Target, a peptidylprolyl isomerase from Spirurina (the sequence may be one domain of it): MKSQPGDIVEQFYKLTDKDGREIGSNFGKKPYVFTLGKNQVISGMDRAMTGMCVGEKRKVVIPSNLGFGDGGRERDDIKGGQTLYYTVQLVDLFRPVPGDSWTDKDGIKIECYH
Starting design, a 68-residue minibinder: NKELIRFKREYDFKLKMYENIKDELEGEDKNPFSIYSKEDLEEVQSKLEEMERDFPKLYKEVKKEEKQ

The predicted pose of the binder on its target:
């Protein structure tokens, strides 16, 4: 079974700069949890975590147009145009049953069915 | 019982998500890729409250079926 939009995923991540200097990580700590495809994370992370098997690790390079764009994110010391270097692991997922639904930030209702 | 296990799994996942969103909105978030809104928090909170109301009914139904 591979992760898909609508899944609630548990994740470990490590963010580095291009030289491998760690900026942040939750490896060895509590997994981070979010819903795929609900724009709760930057679009590059939604894409990176889609189609993963449980237990799978990926090294991903997220260009700024799929991250924080030209504005960056000052809180996290991410400059405008900055490329993001992640290692991610899908720890577990919960898949809604057929008939479950949710609404994305643009107001589009998404429903699970077979 | 698979139905109770599934309900508890969903609740646990959503509770963790609620805590993530709340921590970020209160300025304690260390996750460098999240873009949650207050609407995301309200949606998860509402679903958790719904599940909390539904749990006793589900439990009774499952135990009734196990005896039959």
């Amino acid at each position: 079974m591979k992760s898909q939009p609508g899944d609630i995923v548990e994740q470990f991540y490590k963010l580095t700069d291009k030289d491998g200097r760690e900026i942040g990580s939750n490896f060895g700590k509590k997994p981070y949890v979010f819903t795929l495809g609900k724009n709760q994370v930057i679009s590059g992370m939604d894409r990176a975590m889609t189609g993963m098997c449980v237990g799978e690790k990926r090294k991903v390079v997220i260009p700024s147009n799929l991250g924080f764009g030209d504005g960056g994110r000052e809180r996290d010391d991410i400059k405008g145009g900055q490329t993001l270097y992640y290692t991610v692991q899908l720890v577990d997922l919960f898949r809604p049953v057929p008939g479950d639904s949710w609404t994305d930030k643009d107001g589009i209702k998404i429903e699970c069915y077979h | 019982n698979k139905e109770l296990i599934r309900f508890k799994r969903e609740y646990d996942f959503k509770l963790k998500m609620y805590e993530n969103i709340k921590d970020e909105l209160e300025g304690e978030d260390k996750n460098p890729f999240s873009i949650y809104s207050k609407e995301d928090l309200e949606e998860v909170q509402s679903k958790l409250e719904e599940m909390e109301r539904d749990f006793p009914k589900l439990y009774k139904e499952v135990k009734k079926e196990e005896k039959q």

Every structure here, and every call on whether binding improves or worsens, is a computer prediction that no measurement has confirmed.

### Candidate 1: Arg6, Asn20, Phe33, Ile35

The edits are Arg6 to Val, Asn20 to Tyr, Phe33 to Ile and Ile35 to Arg, made on the parent (the best design so far, here the start). On helix 1, Arg6 sits on the target's Phe94 and Val97, and Asn20 on its Tyr32. In the loop, Phe33 fills a patch including the target's Tyr13, Ile42 and Met45, while Ile35 covers Val41 and Ile42.

The four-edit variant is predicted to show far weaker binding than the parent, which stays. The model finds no settled pose, so there are no new contacts to read. One likely problem is Arg35, a charge where a greasy side chain was.

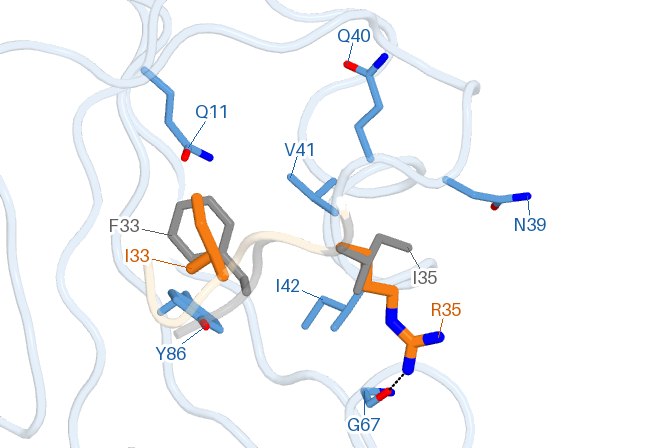
Close-up of Phe33 to Ile and Ile35 to Arg: old side chains gray, new ones orange, and target residues, including Gln40, Val41 and Ile42, blue. The close-ups each come from a single predicted structure, whose polar contacts are dashed; the text follows the consensus of the predictions, so the two can differ.

### Candidate 2: Glu19, Glu24, Asp29, Ile35

The edits are Glu19 to Ser, Glu24 to Gln, Asp29 to Ile and Ile35 to Tyr. Glu19 and Glu24, on helix 1, form salt bridges with the target's Lys30 and Arg73. Loop residue Asp29 is only marginally near Tyr32, and Ile35 is as before.

For this variant, the predicted strength of binding shrinks, and the parent stays. Ser19 and Gln24 make hydrogen bonds, to the target's Lys30 and Tyr32, but no salt bridges. Ile29 finds no lasting partner. Tyr35 keeps Val41 and Ile42 and adds Phe68. The loss of two negative charges facing a basic surface probably hurts.

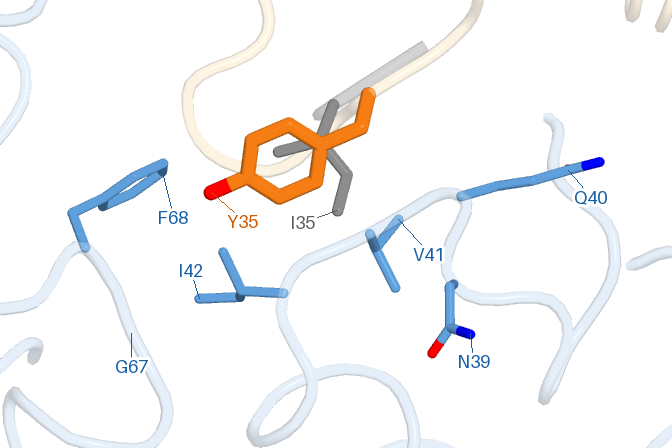
Close-up of Ile35 to Tyr, with the target's Gln40, Val41, Ile42 and Phe68 drawn.

### Candidate 3: Arg9, Lys16, Met17, Asn20

The edits, all on helix 1, are Arg9 to Ile, Lys16 to Leu, Met17 to Val and Asn20 to Val. Arg9 pairs with the target's Asp92, and Lys16 with its Glu10. Met17 rests on Ile8 and Val33, and Asn20 hydrogen-bonds to the backbone of Val33.

Honestly, this mutant looks like a big step backward in the predictions, so the parent is kept. No reliable pose emerges. Losing two positive charges that face target acids is a plausible cause, though the edits can't be separated.

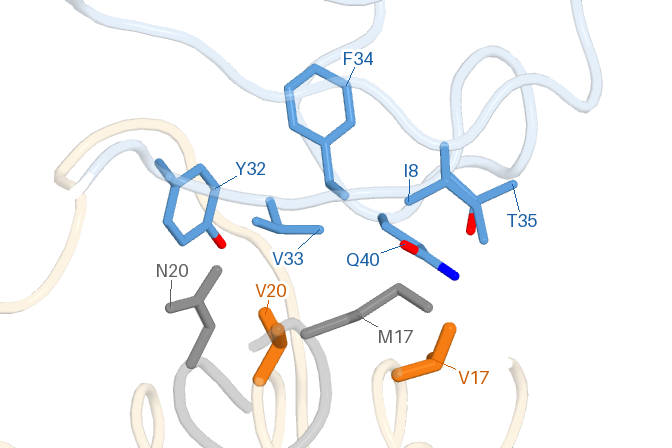
Close-up of Met17 to Val and Asn20 to Val, with the target's Ile8, Tyr32, Val33 and Phe34 drawn.

### Candidate 4: Arg6, Glu10, Pro32

The edits are Arg6 to Glu, Glu10 to Pro and Pro32 to Thr. Arg6 touches the target's Phe94 and Val97 and hydrogen-bonds to the backbone of Arg95. The binder's Glu10 lies on Phe94, and Pro32, in the loop, on Tyr13 and Leu15.

The binder bearing these edits is predicted to stick to the target worse than the parent, which remains. Glu6 shifts to the target's Trp102, Pro10 still meets Phe94, and Thr32 gains hydrogen bonds to Tyr86 but leaves Tyr13. Proline fits poorly inside a helix, which may be part of the cost.

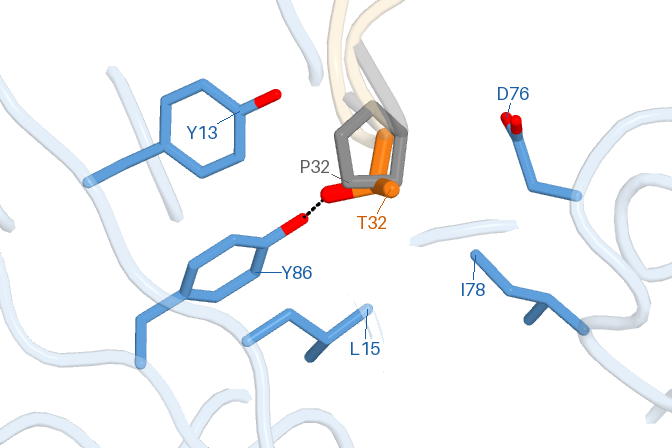
Close-up of Pro32 to Thr, with the target's Tyr13, Leu15, Asp76 and Tyr86 drawn.

### Candidate 5: Ser34

The single edit is Ser34 to Ala, in the loop. Ser34 hydrogen-bonds to the target's Arg73 through its own backbone.

Upon Ser34 to Ala, the complex with the target is expected to form about as readily, and the parent is unchanged. Ala34 keeps the same backbone bond. Since the side chain isn't what makes that contact, trimming it probably costs little.

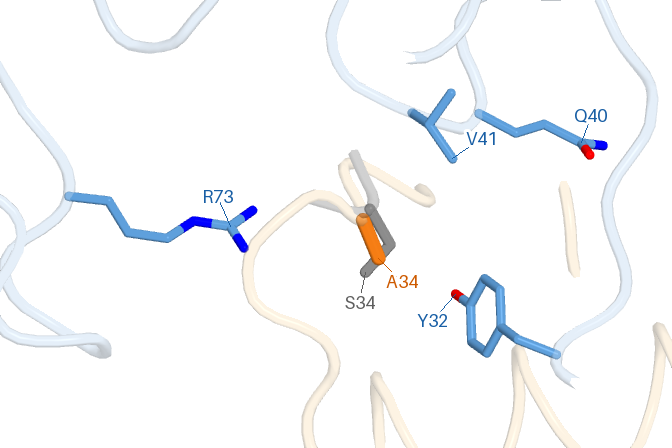
Close-up of Ser34 to Ala, with the target's Tyr32, Gln40, Val41 and Arg73 drawn.

### Candidate 6: Glu10, Glu24

The edits are Glu10 to Ile and Glu24 to Pro, both on helix 1. Glu10 lies against the target's Phe94, and Glu24 forms a salt bridge with Arg73.

Applied to the parent, this pair strongly disfavors binding in the predictions and is dropped. The pose is too uncertain to give contacts. Pro24 both removes a charge and puts a helix-breaking residue in helix 1, so it is a reasonable suspect, but Ile10 isn't cleared.

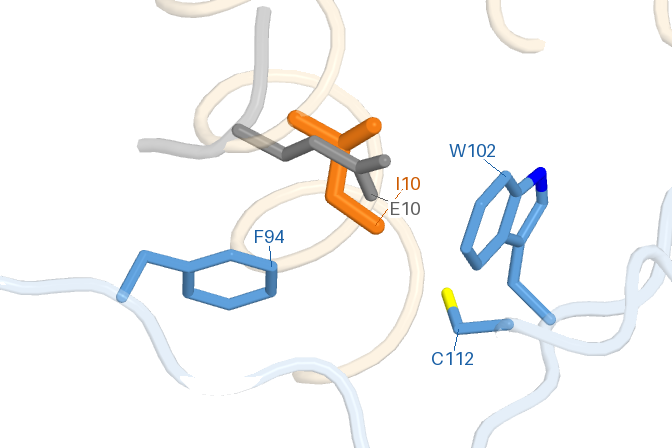
Close-up of Glu10 to Ile, with the target's Phe94, Trp102 and Cys112 drawn.

### Candidate 7: Glu10, Met17, Glu43

The edits are Glu10 to Val, Met17 to Ile and Glu43 to Ser. Glu10 and Met17 have the helix 1 contacts already described; Glu43, on helix 2, pairs with the target's Lys38.

This variant is predicted to show much weaker binding than the parent, which stays in place. Again there is no dependable pose. Ser43 can't replace the lost charge opposite Lys38, which may contribute, but the three edits aren't separable.

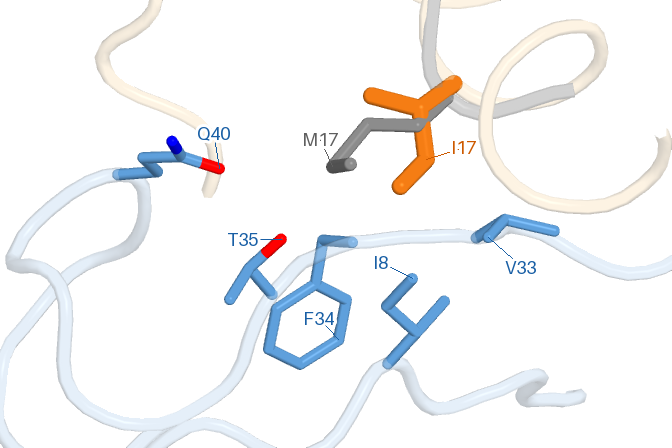
Close-up of Met17 to Ile, with the target's Ile8, Val33, Phe34 and Thr35 drawn.

### Candidate 8: Glu10

The single edit is Glu10 to Leu. The parent's Glu10 touches only the target's Phe94.

For the Glu10 to Leu variant, the predicted strength of binding persists, so the parent isn't replaced. Leu10 covers Phe94 and reaches Trp102, while Arg6 gains a salt bridge with Asp100. Against that, Lys14 and Met17 both lose the target's Ile8. The gains and losses may simply cancel.

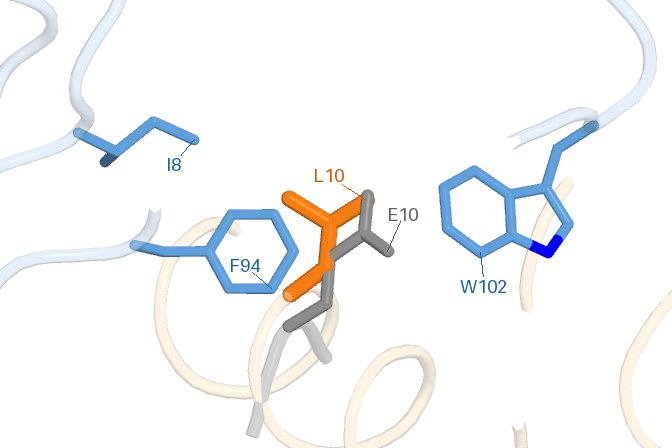
Close-up of Glu10 to Leu, with the target's Ile8, Phe94 and Trp102 drawn.

### Candidate 9: Phe13

The single edit is Phe13 to Tyr, mid-helix 1. Phe13 is buried against the target's Ile8, Glu10, Asp92, Leu93 and Phe94.

Honestly, the Phe13 to Tyr mutant looks like a step backward by prediction, and the parent holds. Tyr13 hydrogen-bonds to the target's Glu10 and touches Val33, but loses Asp92 and Leu93. Asn20 and Tyr36 also lose their hydrogen bonds to the backbone of Val33. The added hydroxyl probably suits this mostly greasy site poorly.

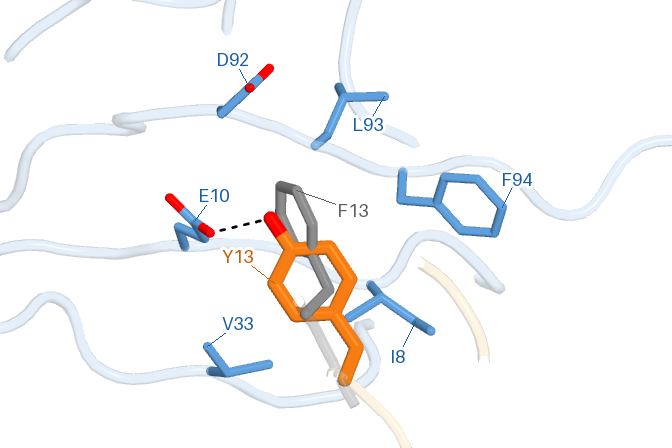
Close-up of Phe13 to Tyr, with the target's Ile8, Glu10, Leu93 and Phe94 drawn.

### Candidate 10: Asn20, Phe33, Glu43

The edits are Asn20 to Leu, Phe33 to Asp and Glu43 to Arg. In the parent these meet, respectively, the target's Tyr32 and Val33, the broad patch around Ile42 and Met45, and Lys38.

The binder bearing these edits is predicted to stick to the target far worse than the parent, which is retained. No trustworthy pose comes out. Asp33 puts a charge on a largely greasy patch, a likely part of the trouble.

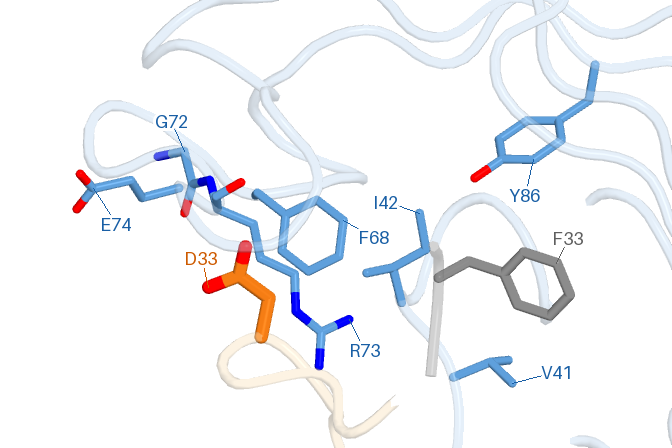
Close-up of Phe33 to Asp, the variant laid onto the earlier design's pose, with the target's Val41, Ile42, Phe68 and Tyr86 drawn.

### Candidate 11: Arg6, Glu10, Glu24

The edits are Arg6 to Leu, Glu10 to Phe and Glu24 to Ala, all on helix 1. Arg6 works at the target's Phe94 and Arg95, Glu10 at Phe94, and Glu24 at Arg73.

Upon these edits, the complex is expected to form less readily, and the parent stands. Leu6 has no stable contact, Phe10 covers Ile8 and Phe94, and Ala24 is barely within reach of Arg75. Extra aromatic contact at 10 apparently doesn't repay the lost polar ones.

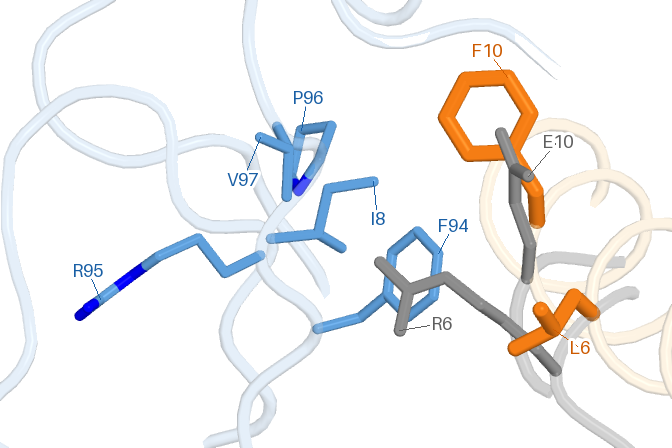
Close-up of Arg6 to Leu and Glu10 to Phe, with the target's Ile8, Phe94, Arg95 and Val97 drawn.

### Candidate 12: Met17

The single edit is Met17 to Leu. Met17 rests on the target's Ile8 and Val33.

Applied to the parent, Met17 to Leu favors binding in the predictions and becomes part of the new parent. Leu17 touches Val33 and Phe34 instead. It stays greasy and similar in size, which suits the site, but swapping one contact for another doesn't really explain the gain.

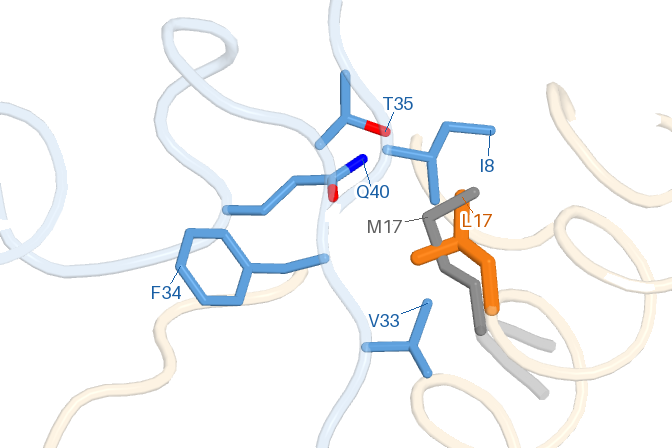
Close-up of Met17 to Leu, with the target's Ile8, Val33, Phe34 and Thr35 drawn.

### Candidate 13: Phe33, Tyr36

The edits are Phe33 to Gln and Tyr36 to Glu, both in the loop. Phe33 covers its broad patch, and Tyr36 touches the target's Tyr32, Phe34 and Gln40.

This variant is predicted to show stronger binding than the parent, and both edits are carried forward. Gln33 hydrogen-bonds to the target's Gln11 and still covers Tyr32, Val41 and Met45. Glu36 keeps a hydrogen bond to Tyr32. Gln33 is uncharged and long enough to serve both polar and greasy neighbors, a possible reason.

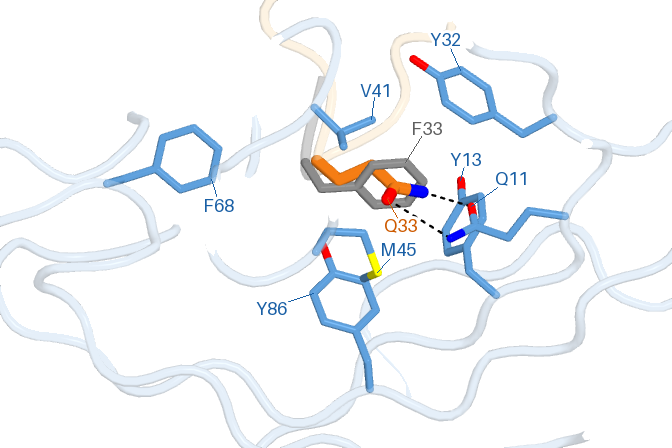
Close-up of Phe33 to Gln, with the target's Gln11, Tyr32, Val41 and Met45 drawn.

### Candidate 14: Lys14, Asn20, Glu36

The edits are Lys14 to Asn, Asn20 to Thr and Glu36 to Pro. Lys14 hardly meets the target. Asn20 covers Tyr32 and Val33 and hydrogen-bonds to the latter's backbone, and Glu36 bonds with Tyr32 and Gln40.

For this variant, the predicted strength of binding grows, and all three edits join the parent. Thr20 still covers Tyr32 and Val33, without the hydrogen bond; Asn14 and Pro36 are only marginally in contact. The contacts thin out, so they don't explain the gain.

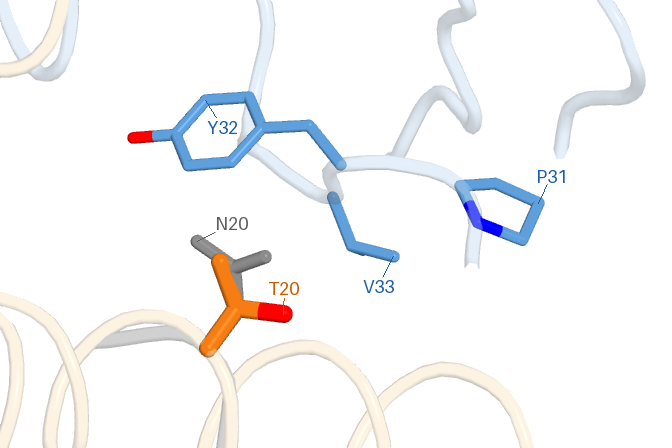
Close-up of Asn20 to Thr, with the target's Pro31, Tyr32 and Val33 drawn.

### Candidate 15: Arg9, Pro32, Asp40

The edits are Arg9 to Gln, Pro32 to Gln and Asp40 to Asn. Arg9 pairs with the target's Asp92, Pro32 covers Tyr13, Leu15 and Asp76, and Asp40, on helix 2, touches Gln40.

Honestly, this mutant looks like a large step backward on prediction, and the parent stays. Gln9 keeps only Phe94. Gln32 gains hydrogen bonds to Tyr13 and Tyr86, and Asn40 still touches Gln40. Losing the charge pair with Asp92 is the likeliest cost.

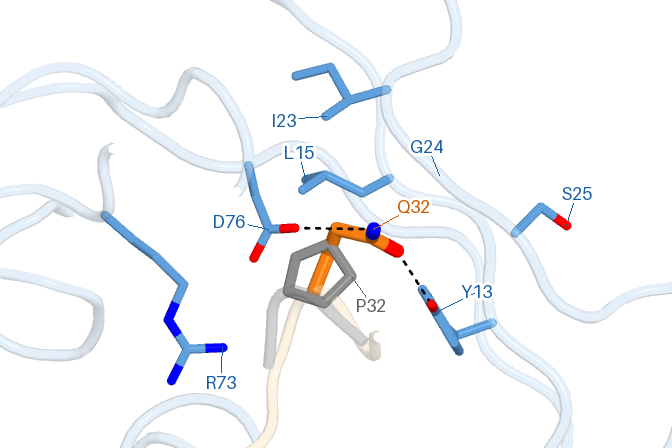
Close-up of Pro32 to Gln, with the target's Tyr13, Leu15, Arg73 and Asp76 drawn.

### Candidate 16: Asp54

The single edit is Asp54 to Glu, on helix 2, where Asp54 has no lasting contact with the target.

The binder bearing Asp54 to Glu is predicted to stick to the target about as well as the parent, which is kept. Glu54 makes no contact either. With the charge unchanged and the site off the interface, that is unsurprising.

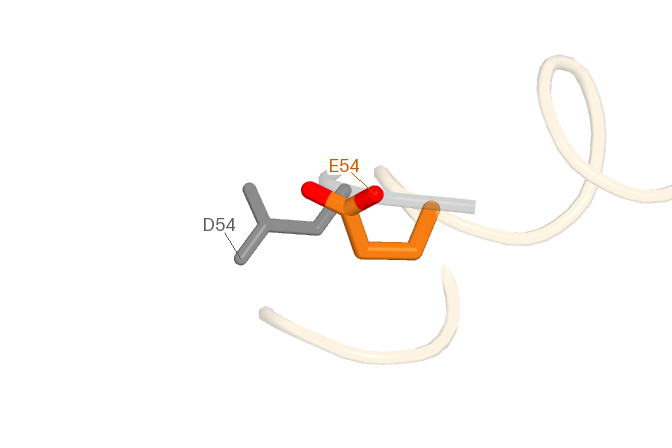
Close-up of Asp54 to Glu, with no target residue near enough to be drawn.

### Candidate 17: Lys30, Asn31, Ser34, Ile35

The edits, all in the loop, are Lys30 to Leu, Asn31 to Ala, Ser34 to Ala and Ile35 to Leu. Lys30 lies on the target's Arg75, like charge to like. Asn31 touches Tyr13 and Tyr32, Ser34 hydrogen-bonds to Tyr32, and Ile35 covers Val41, Ile42 and Phe68.

Upon these edits, the complex is expected to form more readily, and all four enter the parent. Leu30 still covers Arg75, Ala31 keeps both tyrosines, Ala34 keeps its backbone bond to Arg73, and Leu35 keeps Val41 and Ile42. Removing the Lys30 charge beside Arg75 probably helps, though the edits weren't separated.

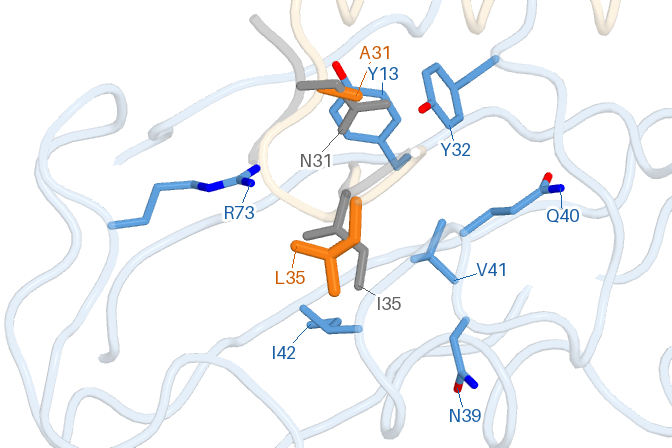
Close-up of Ile35 to Leu and Asn31 to Ala, with the target's Tyr13, Tyr32, Val41 and Ile42 drawn.

### Candidate 18: Arg6, Glu10, Asn14, Ala34

The edits are Arg6 to Tyr, Glu10 to Val, Asn14 to Ile and Ala34 to Asp. Arg6 and Glu10 both meet the target's Phe94, Asn14 is barely near Ile8, and Ala34 touches Tyr32.

Applied to the parent, this set strongly disfavors binding in the predictions and is discarded. Tyr6 moves to Trp102, Val10 touches Phe94 and Trp102, and Ile14 contacts nothing steadily. Asp34 pairs with Arg73 and Arg75, but Glu24 loses Arg75 and Asp29 loses Lys30. The new charge pairs apparently don't make up for what is lost.

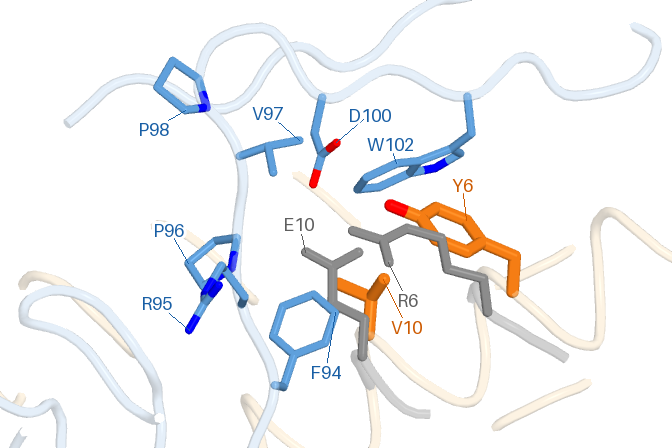
Close-up of Arg6 to Tyr and Glu10 to Val, with the target's Phe94, Arg95, Asp100 and Trp102 drawn.

### Candidate 19: Leu4, Glu10, Asp54

The edits are Leu4 to Phe, Glu10 to Lys and Asp54 to Glu. Only Glu10 has a steady target contact, with Phe94.

This variant is predicted to show binding on par with the parent, which is not replaced. Lys10 keeps Phe94 and adds a salt bridge with the target's Asp100, while Phe4 and Glu54 touch nothing. The extra charge pair brings no visible gain, and the contacts don't say why.

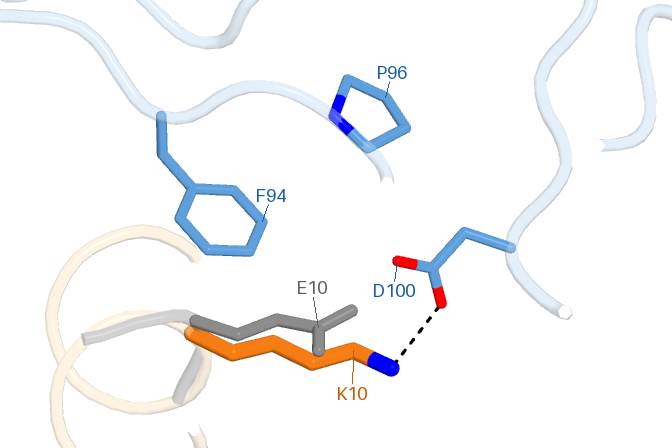
Close-up of Glu10 to Lys, with the target's Phe94, Pro96 and Asp100 drawn.

### The best design

The parent from candidate 17 is the overall best, predicted to bind far better than the start: NKELIRFKREYDFNLKLYETIKDELEGEDLAPQALPSKEDLEEVQSKLEEMERDFPKLYKEVKKEEKQ

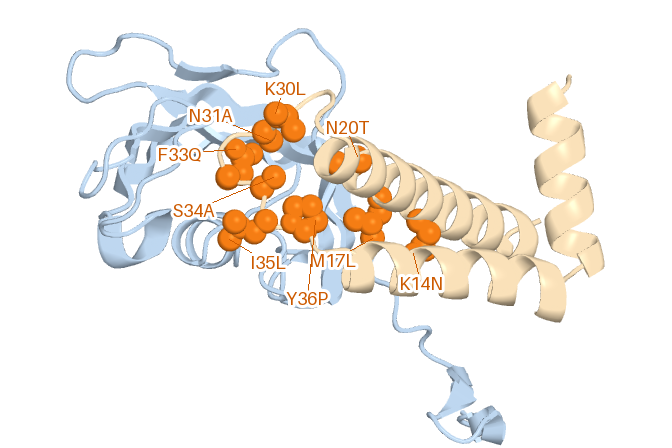
The whole final complex, target pale blue and binder pale orange, with the side chains that differ from the start as orange spheres.

### What this target wants from a binder

The predictions favor a charged and greasy helix 1. Keep Arg9 opposite the target's Asp92, and Phe13 as a plain phenylalanine; the tyrosine edit was tested alone. Leu17 is also supported alone. Arg6, Lys16 and Glu24 look worth keeping, since every set that replaced them fared worse, but always alongside other edits. Thr20 comes from a winning set, while Tyr, Val and Leu there appear only in losing ones. Position 10 tolerates some change: Leu is neutral alone and Lys neutral in company.

In the loop, position 35 seems to want a medium-sized greasy side chain against Val41 and Ile42, not a charge. Position 33 seems to suit a long, uncharged polar residue such as Gln, and Pro32 is best left alone. Small residues do well at 31 and 34, where backbone bonds persist. On helix 2, Glu43 opposite Lys38 is the safer choice.

Avoid positive charge beside Arg75, acids on the patch around Ile42, and proline within helix 1. Most of these lessons come from grouped edits, so treat them as leads to test one at a time.